The target is 2-deoxy-D-gluconate 3-dehydrogenase.

Target sequence: MVPRRRGKIINFCSLLTFQGGLTVPAYAAAKGALGQLTKALSNEWSSANVQVNGIVPGYIATDMNERLLADPVRLRQISERIPAGRWGAPRDFAGPAVFLASAASQYVCGELLVVDGGWMGR

Starting nanobody, numbered sequentially along the chain: QVQLVETGGGLVQPGGSLRLSCTASGFDFEYYFMTWYRQAPGKQRELVAVIGPSDSAKNYTDSVRGRFTISRDNTKNMVYLQMNSLKPEDTAVYYCNVVTGRSWGQGTQVTVSS

Structure prediction before any mutation:
């Protein structure tokens, strides 16, 4: 009899997992596929005690292109539209990652956890 | 209440250097984009530099690129502007702010003159 193993897979998704965006159709298609793959792998592996989930980040400061950083009007417009009133930073994902990687999330299967400061819920 | 205190300005000859400091309070500093602006007499306030929560997310207006460096210390709630190779056209009052800020500190005067 093969013993059950503890396994955790965390896919790093995008807001484009749920939204199409503009001028990025190949990237949006890839991120949509990652959302569906997360669910499909969870269906396949949950009975083997492998939890497959995803994190959907919002706007993260480290992903900004140079031109946006030089455009204070647009930077302010985006920043004010995030309900949390700020952009995400890498440290905002430490807690979610630890939660999804730990025993605390044993019944969390195939979930796309949105960590976006409220962007998608507006 | 957001409070911003700019220091480090002064009179300097062309080619000289200054380091401006900004102490920020009244918000959770480490999570916000911070900016430096400047305003010369009779001119509108203009962006000089921006820095995000991580020090890899920075940019500069073209006229200061390569001469000025923005940095931050989240443990002290401070943002800095190192200004090298100063020119007379850099003469202005310099202000820091949070990117969504609606109020300004008193600024710090930088004067570049022979």
């Amino acid at each position: 009899m093969v013993p059950r193993r503890r396994g955790k897979i965390i896919n790093f998704c995008s807001l484009l997992t749920f939204q199409g965006g503009l001028t990025v159709p190949a990237y949006a298609a890839a991120k949509g596929a990652l959302g569906q793959l997360t669910k499909a792998l969870s269906n396949e592996w949950s009975s083997a005690n492998v939890q497959v989930n995803g994190i959907v980040p919002g706007y993260i400061a480290t992903d900004m292109n140079e031109r946006l950083l030089a455009d204070p009007v647009r930077l302010r417009q985006i920043s004010e539209r995030i309900p949390a009133g700020r952009w995400g930073a890498p440290r905002d994902f430490a807690g979610p990652a630890v939660f999804l990687a730990s025993a605390a999330s044993q019944y969390v299967c195939g979930e796309l956890l949105v960590v976006d400061g409220g962007w998608m819920g507006r | 209440q957001v409070q911003l205190v700019e220091t480090g300005g002064g009179l300097v000859q062309p080619g000289g250097s200054l380091r401006l400091s900004c102490t920020a309070s009244g918000f959770d500093f480490e999570y916000y984009f911070m900016t430096w602006y400047r305003q010369a007499p009779g001119k509108q306030r203009e962006l000089v530099a921006v820095i995000g929560p991580s020090d890899s997310a920075k940019n500069y207006t073209d006229s200061v690129r390569g001469r000025f460096t923005i940095s931050r210390d989240n443990t002290k709630n401070m943002v800095y502007l190192q200004m090298n190779s100063l020119k007379p056209e850099d003469t202005a009052v310099y202000y820091c702010n949070v990117v969504t800020g609606r109020s300004w500190g008193q600024g710090t005067q930088v004067t570049v003159s022979s």

Every structure here, and every gain, loss or lack of change in binding, is computed rather than measured.

What happens when the binder receives Y32N and F33P in CDR1 and P53F in CDR2?

Result: Predicted binding is much stronger, and all three substitutions are carried forward. Binder F33 lay against target A61, M64, L69, L75 and W87, whereas P33 keeps only L75. The new F53 extends proline's contact with target A61 to M64 and W87, so an aromatic ring now covers this nonpolar patch from another loop. At binder position 32, packing against target R86 gives way to a hydrogen bond with the G85 backbone. The pose shifts: binder D28 gains a salt bridge to target R86, binder Y31 reaches target A61, and binder E30 loses its salt bridge to target R91. No single substitution can take the credit.

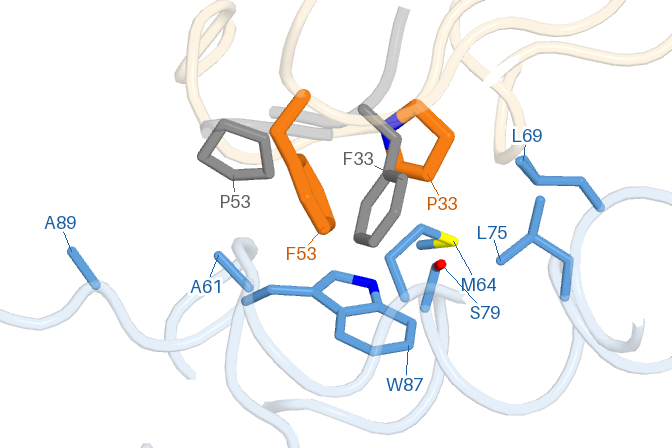
Binder F33P and P53F, with old side chains in gray, new ones in orange and target residues, including A61, M64, L75 and W87, in blue. Dashes in these pictures mark polar contacts in a single prediction; the text goes by what most predictions agree on, which may be fewer bonds.

How does the binder respond to N32Y, P33Y and F53L?

Result: The modelled interface deteriorates sharply, and no reliable pose emerges. The substitutions replace the residues that met the target's G85 backbone, L75 and nonpolar patch. Two bulky tyrosines may not fit the shifted pose, though there is no dependable structure to confirm this.

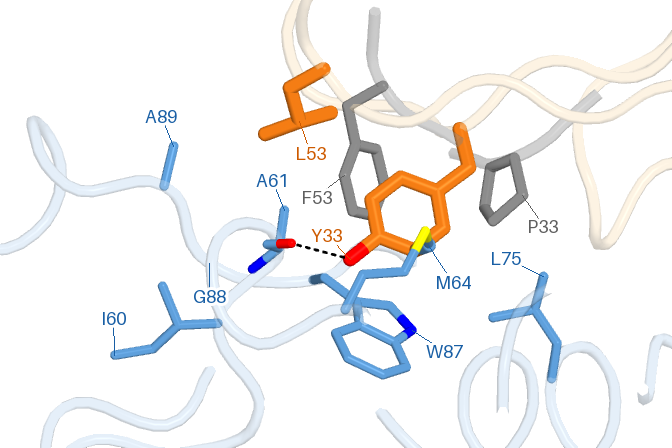
Binder P33Y and F53L near target A61, M64, L75 and W87.

What do N32S, G52E in CDR2 and V99I in CDR3 do together?

Result: This variant is predicted to bind far more weakly. The shorter S32 loses the hydrogen bond and only grazes target G85. Binder E52 touches target L69 but brings a negative charge near target D63, which is probably unfavorable, and binder V50 loses its contact with that leucine. I99 keeps valine's contacts with target L75 and R76.

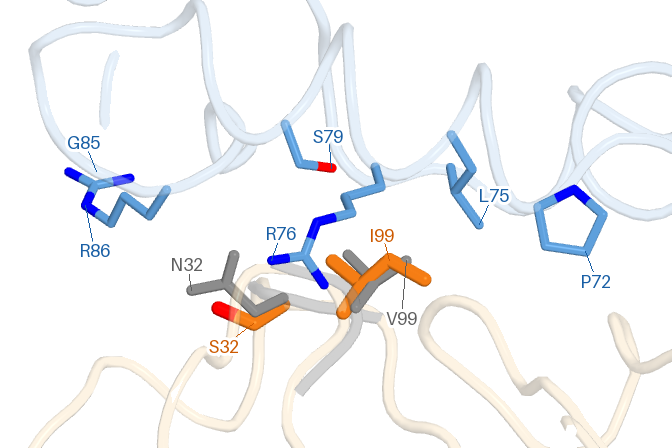
Binder V99I and N32S with target L75, R76, G85 and R86.

What follows from N59H in CDR2, with V99A and R102N in CDR3?

Result: The modelled interaction gets weaker. Binder H59 rests on target L69 and A70, as asparagine did. N102 replaces a like-charge approach to target R76 with a hydrogen bond, which looks helpful. However, the small A99 keeps only its backbone bond to R76 and no longer nestles against target L75 and R76, a loss that may outweigh the gain.

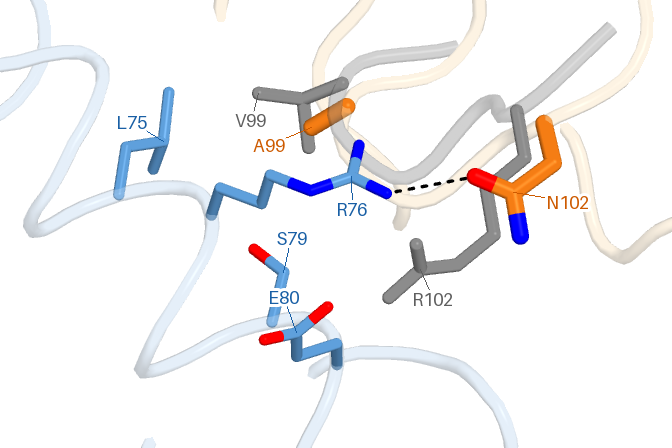
Binder V99A and R102N beside target L75, R76 and E80.

How does CDR1 fare with N32A and P33R?

Result: Predicted binding is much weaker, with no trustworthy placement of the binder. Alanine has no polar side chain to offer target G85, and arginine puts a long, charged group where proline met target L75. Either could be responsible.

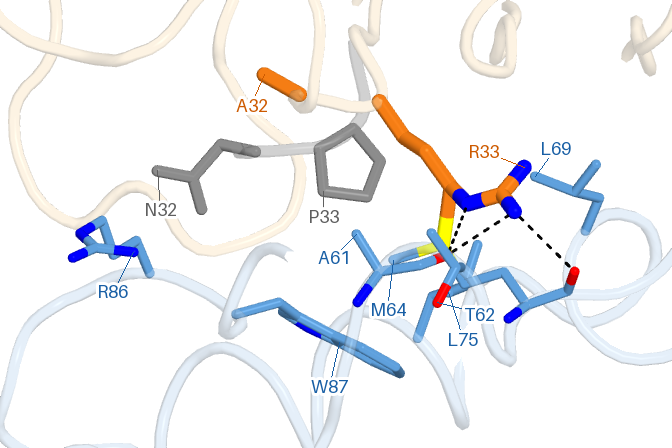
Binder P33R and N32A near target M64, L75, R86 and W87.

What is the effect of Y31W in CDR1 together with T100K in CDR3?

Result: The modelled interface improves, and this variant becomes the best design so far. Like tyrosine, binder W31 lies against target A61, R86 and A89 and makes a backbone-to-backbone hydrogen bond with W87, but it touches P90 in place of R91. K100 stays against target S79 and E80 while losing threonine's backbone bond to R76, and binder P33 now also reaches target M64. The broader ring may fit better, and lysine may suit the nearby acidic E80, although no salt bridge appears. Their contributions cannot be separated.

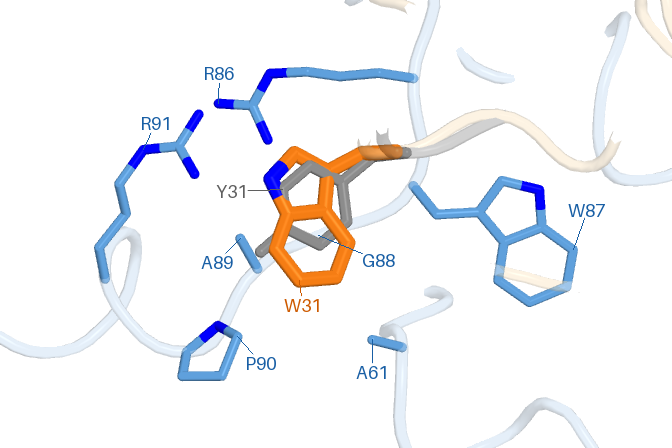
Binder Y31W among target A61, R86, W87, A89, P90 and R91.

What if CDR2 takes V50P and F53D?

Result: The variant is predicted to bind much more weakly, and its pose is uncertain. Aspartate puts a charge where binder F53 covered target A61, M64 and W87, a likely mismatch. Proline may also distort the strand where binder V50 met target L69.

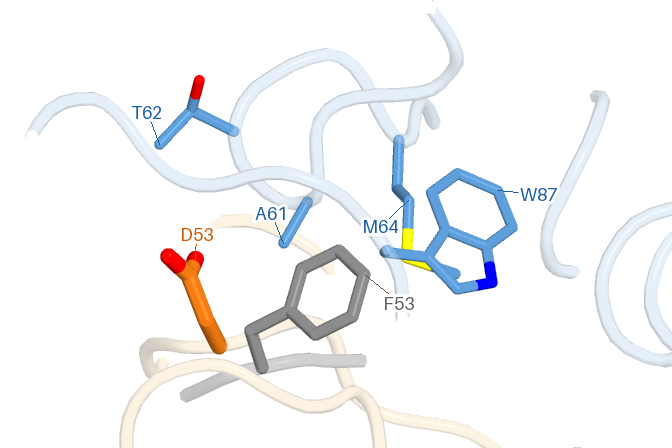
Binder F53D beside target A61, T62, M64 and W87.

How do F53L and G101A affect the complex?

Result: The modelled interaction gets far weaker, and no convincing pose is found. Leucine is still nonpolar but lacks phenylalanine's broad, flat face. Binder G101 bonded to target R76 through its backbone, and even an added methyl group might disturb that arrangement.

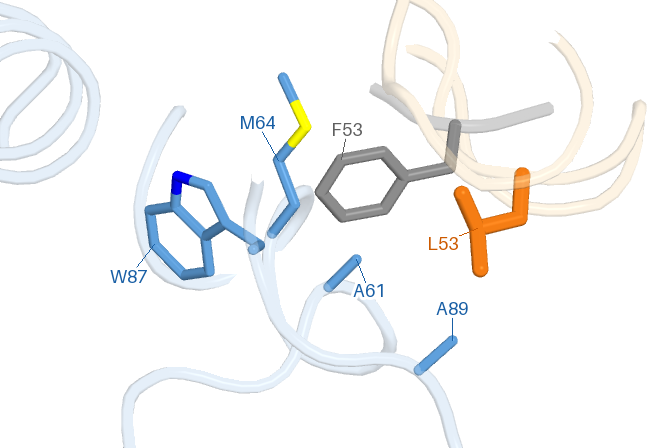
Binder F53L near target A61, M64, W87 and A89.

What comes of V50F, G52A and N59G, all in CDR2?

Result: Predicted binding is much weaker. Binder F50 still meets target L69, and A52 now rests on target M64, which glycine only brushed. G59 gives up asparagine's hold on target L69 and A70. That loss, or crowding by the larger side chains, may contribute, but the contacts do not fully explain so large a drop.

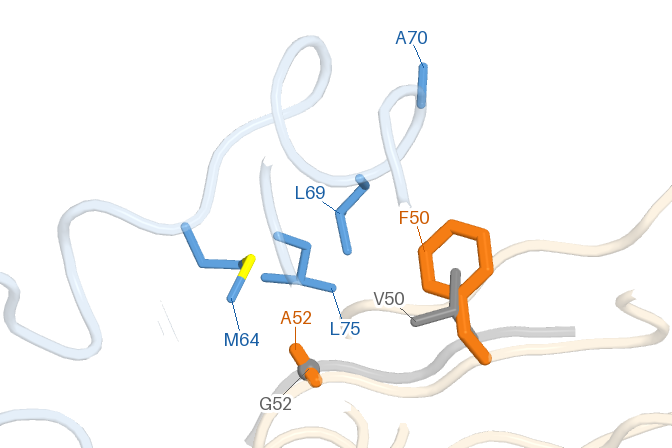
Binder V50F and G52A with target M64, L69, A70 and L75.

How does the binder do with F53I and K100G?

Result: The modelled interface deteriorates greatly. Binder I53 touches target A61 and T62 but no longer M64 or W87, and G100 scarcely reaches target S79 and E80. CDR1 also loosens: W31 loses its packing on target R86 and its backbone bond with W87, and N32 loses its bond to target G85. New salt bridges from binder D28 and E30 to target R91, and a hydrogen bond from binder N59 to the target's L69 backbone, evidently do not compensate.

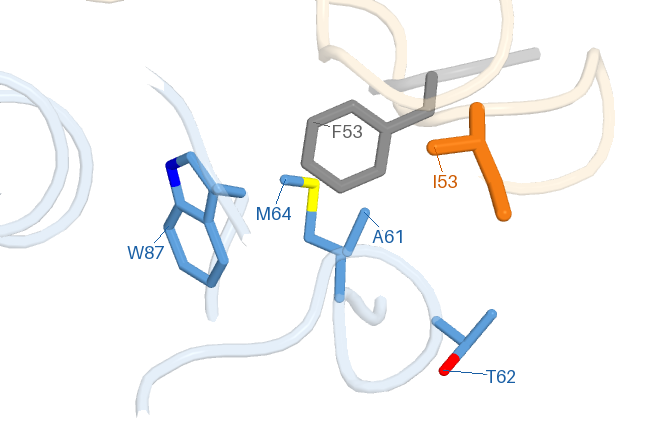
Binder F53I next to target A61, T62, M64 and W87.

What happens when CDR1 carries W31F, N32S and P33D?

Result: This variant is predicted to bind far more weakly, and it cannot be placed with confidence. Phenylalanine offers less surface than tryptophan, serine may again fall short of target G85, and aspartate brings charge to where proline touched the target's nonpolar M64 and L75.

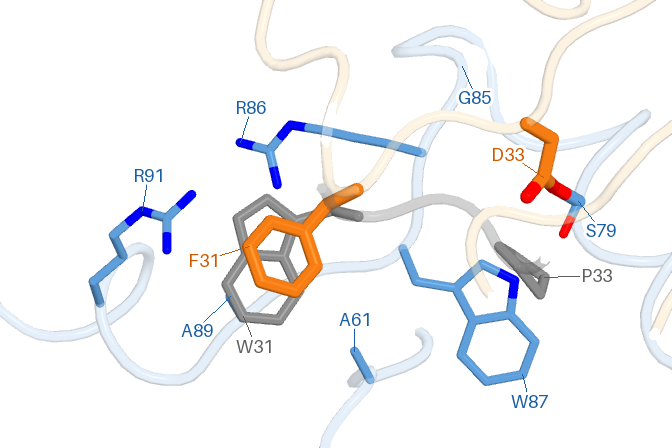
Binder W31F and P33D near target A61, R86, W87 and A89.

What do E30K, V50I and F53V bring?

Result: Predicted binding is much weaker, and the pose is unresolved. Binder E30 was only in glancing contact with target R91, but lysine could repel that arginine. V50I is a conservative change beside target L69, whereas valine at binder position 53 is probably too short to cover the nonpolar patch.

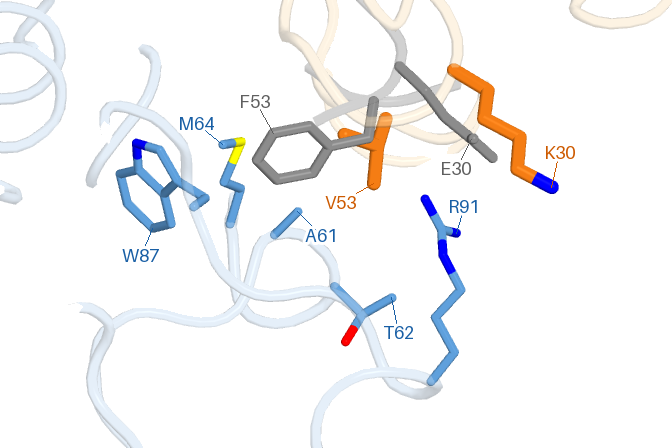
Binder F53V and E30K with target A61, M64, W87 and R91.

What is the outcome of D28E in CDR1, with K100T and G101D in CDR3?

Result: The modelled interaction gets much weaker. Binder E28 still touches target R86 but loses the salt bridge, suggesting that side-chain length matters as well as charge. D101 loses glycine's backbone bond to target R76 and hardly meets it, despite their opposite charges. T100 keeps the contacts with target S79 and E80, while binder P33 slips off target M64.

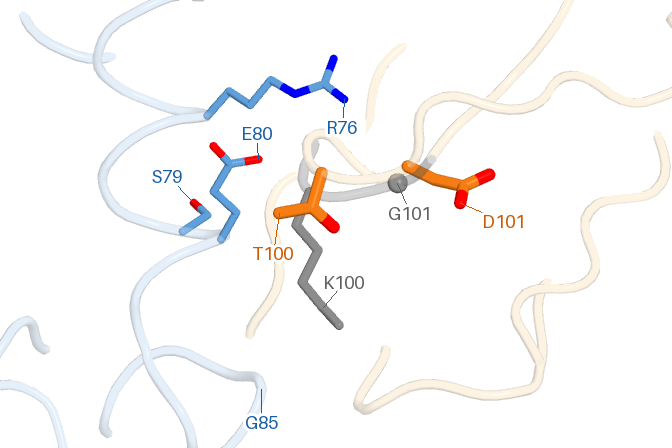
Binder K100T and G101D beside target R76, S79 and E80.

How does a variant with V50A, G101R and R102N compare?

Result: It is predicted to bind more weakly. Binder A50 still touches target L69, and N102 rests against target R76 without arginine's like charge. Binder N59 and R65 gain packing and a salt bridge, respectively, with target E66. However, R101 has no stable contact with the target, and losing glycine's backbone bond to R76 is a plausible cost.

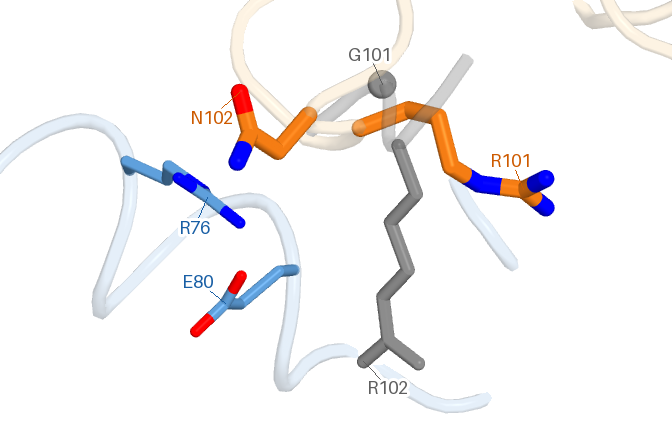
Binder R102N and G101R with target R76 and E80.

What about W31Y, F53L and R102N?

Result: The modelled interface deteriorates. Binder Y31 keeps the backbone bond with target W87 and hydrogen-bonds to R91, but loses A61 and P90. L53 holds target A61 and M64 without reaching W87, so leucine can support a pose, though with less coverage. N102 hydrogen-bonds to target R76. The added polar contacts apparently fail to repay the lost ring packing.

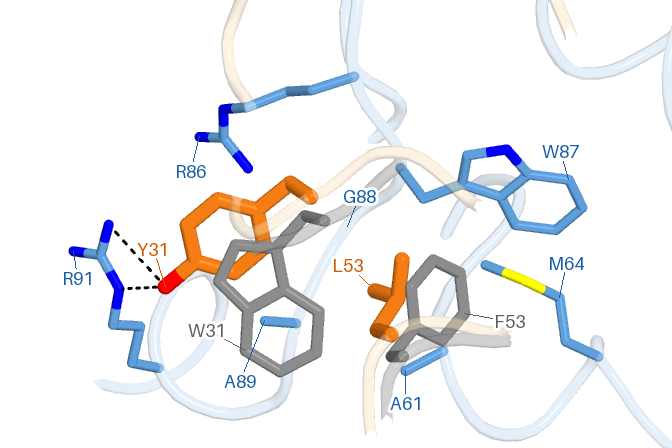
Binder W31Y and F53L among target A61, M64, W87 and R91.

Where do P33E, F53Y and G101T lead?

Result: Predicted binding is far weaker, with no credible pose. Glutamate brings charge toward target M64 and L75, tyrosine adds a hydroxyl at the nonpolar patch, and threonine may hinder the backbone approach to target R76. This variant cannot show whether tyrosine alone would be tolerated.

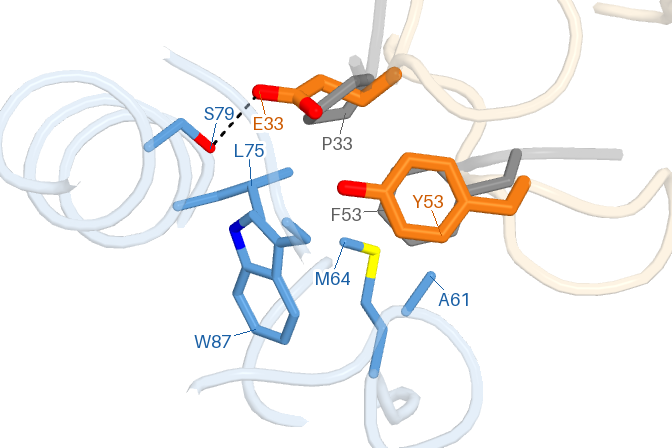
Binder F53Y and P33E near target A61, M64, L75 and W87.

How do D28I, N32R and G101S play out?

Result: The modelled interaction gets much weaker, and the binder's position is uncertain. Isoleucine cannot form a salt bridge with target R86, and arginine at binder position 32 adds bulk and positive charge near that same residue. Serine replaces the glycine that bonded to target R76.

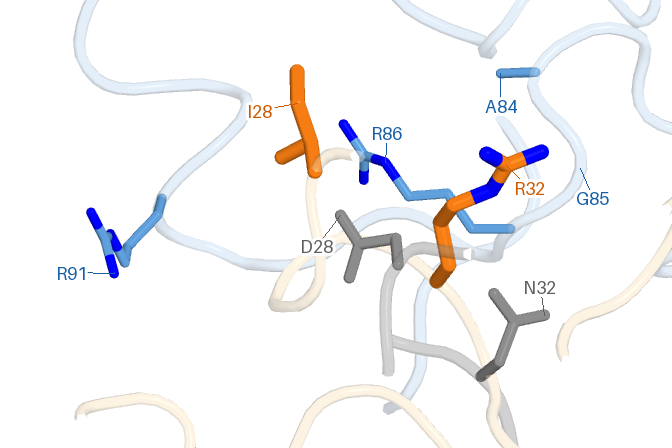
Binder N32R and D28I beside target G85, R86 and R91.

The best design overall carries Y31W, Y32N, F33P, P53F and T100K. It has a confidently modelled interface and is predicted to bind much more tightly than the starting nanobody.

Final sequence: QVQLVETGGGLVQPGGSLRLSCTASGFDFEWNPMTWYRQAPGKQRELVAVIGFSDSAKNYTDSVRGRFTISRDNTKNMVYLQMNSLKPEDTAVYYCNVVKGRSWGQGTQVTVSS

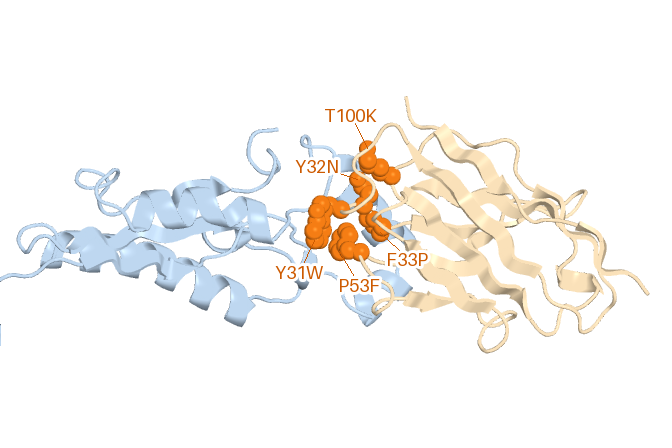
The whole final complex, with the target in pale blue, the binder in pale orange and side chains that differ from the start as orange spheres.

Because substitutions always came in groups, the preferences at individual positions are inferences. The predictions favor phenylalanine at binder position 53, covering target A61, M64 and W87, with a compact proline at 33 against M64 and L75. Along the target's stretch from G85 to P90, they favor a broad tryptophan at binder position 31, backbone-bonded to W87, asparagine at 32 bonding to G85, and aspartate at 28 pairing with R86.

On the target's helices, the favored design sets binder L47 against P72, V50 against L69, and N59 against L69 and A70. In CDR3, it uses V99 to meet target L75 and R76, K100 beside target S79 and E80, and glycine at 101 for a backbone bond to R76. Binder R102 remains near that arginine despite the like charge, and no variant replacing it improves predicted binding.

The predictions argue against charge or bulk at binder position 33, smaller or charged side chains at 53, acid at 52 near target D63, and replacing N32 or G101. They favor preserving the nonpolar packing and backbone hydrogen bonds over trading them for new salt bridges elsewhere.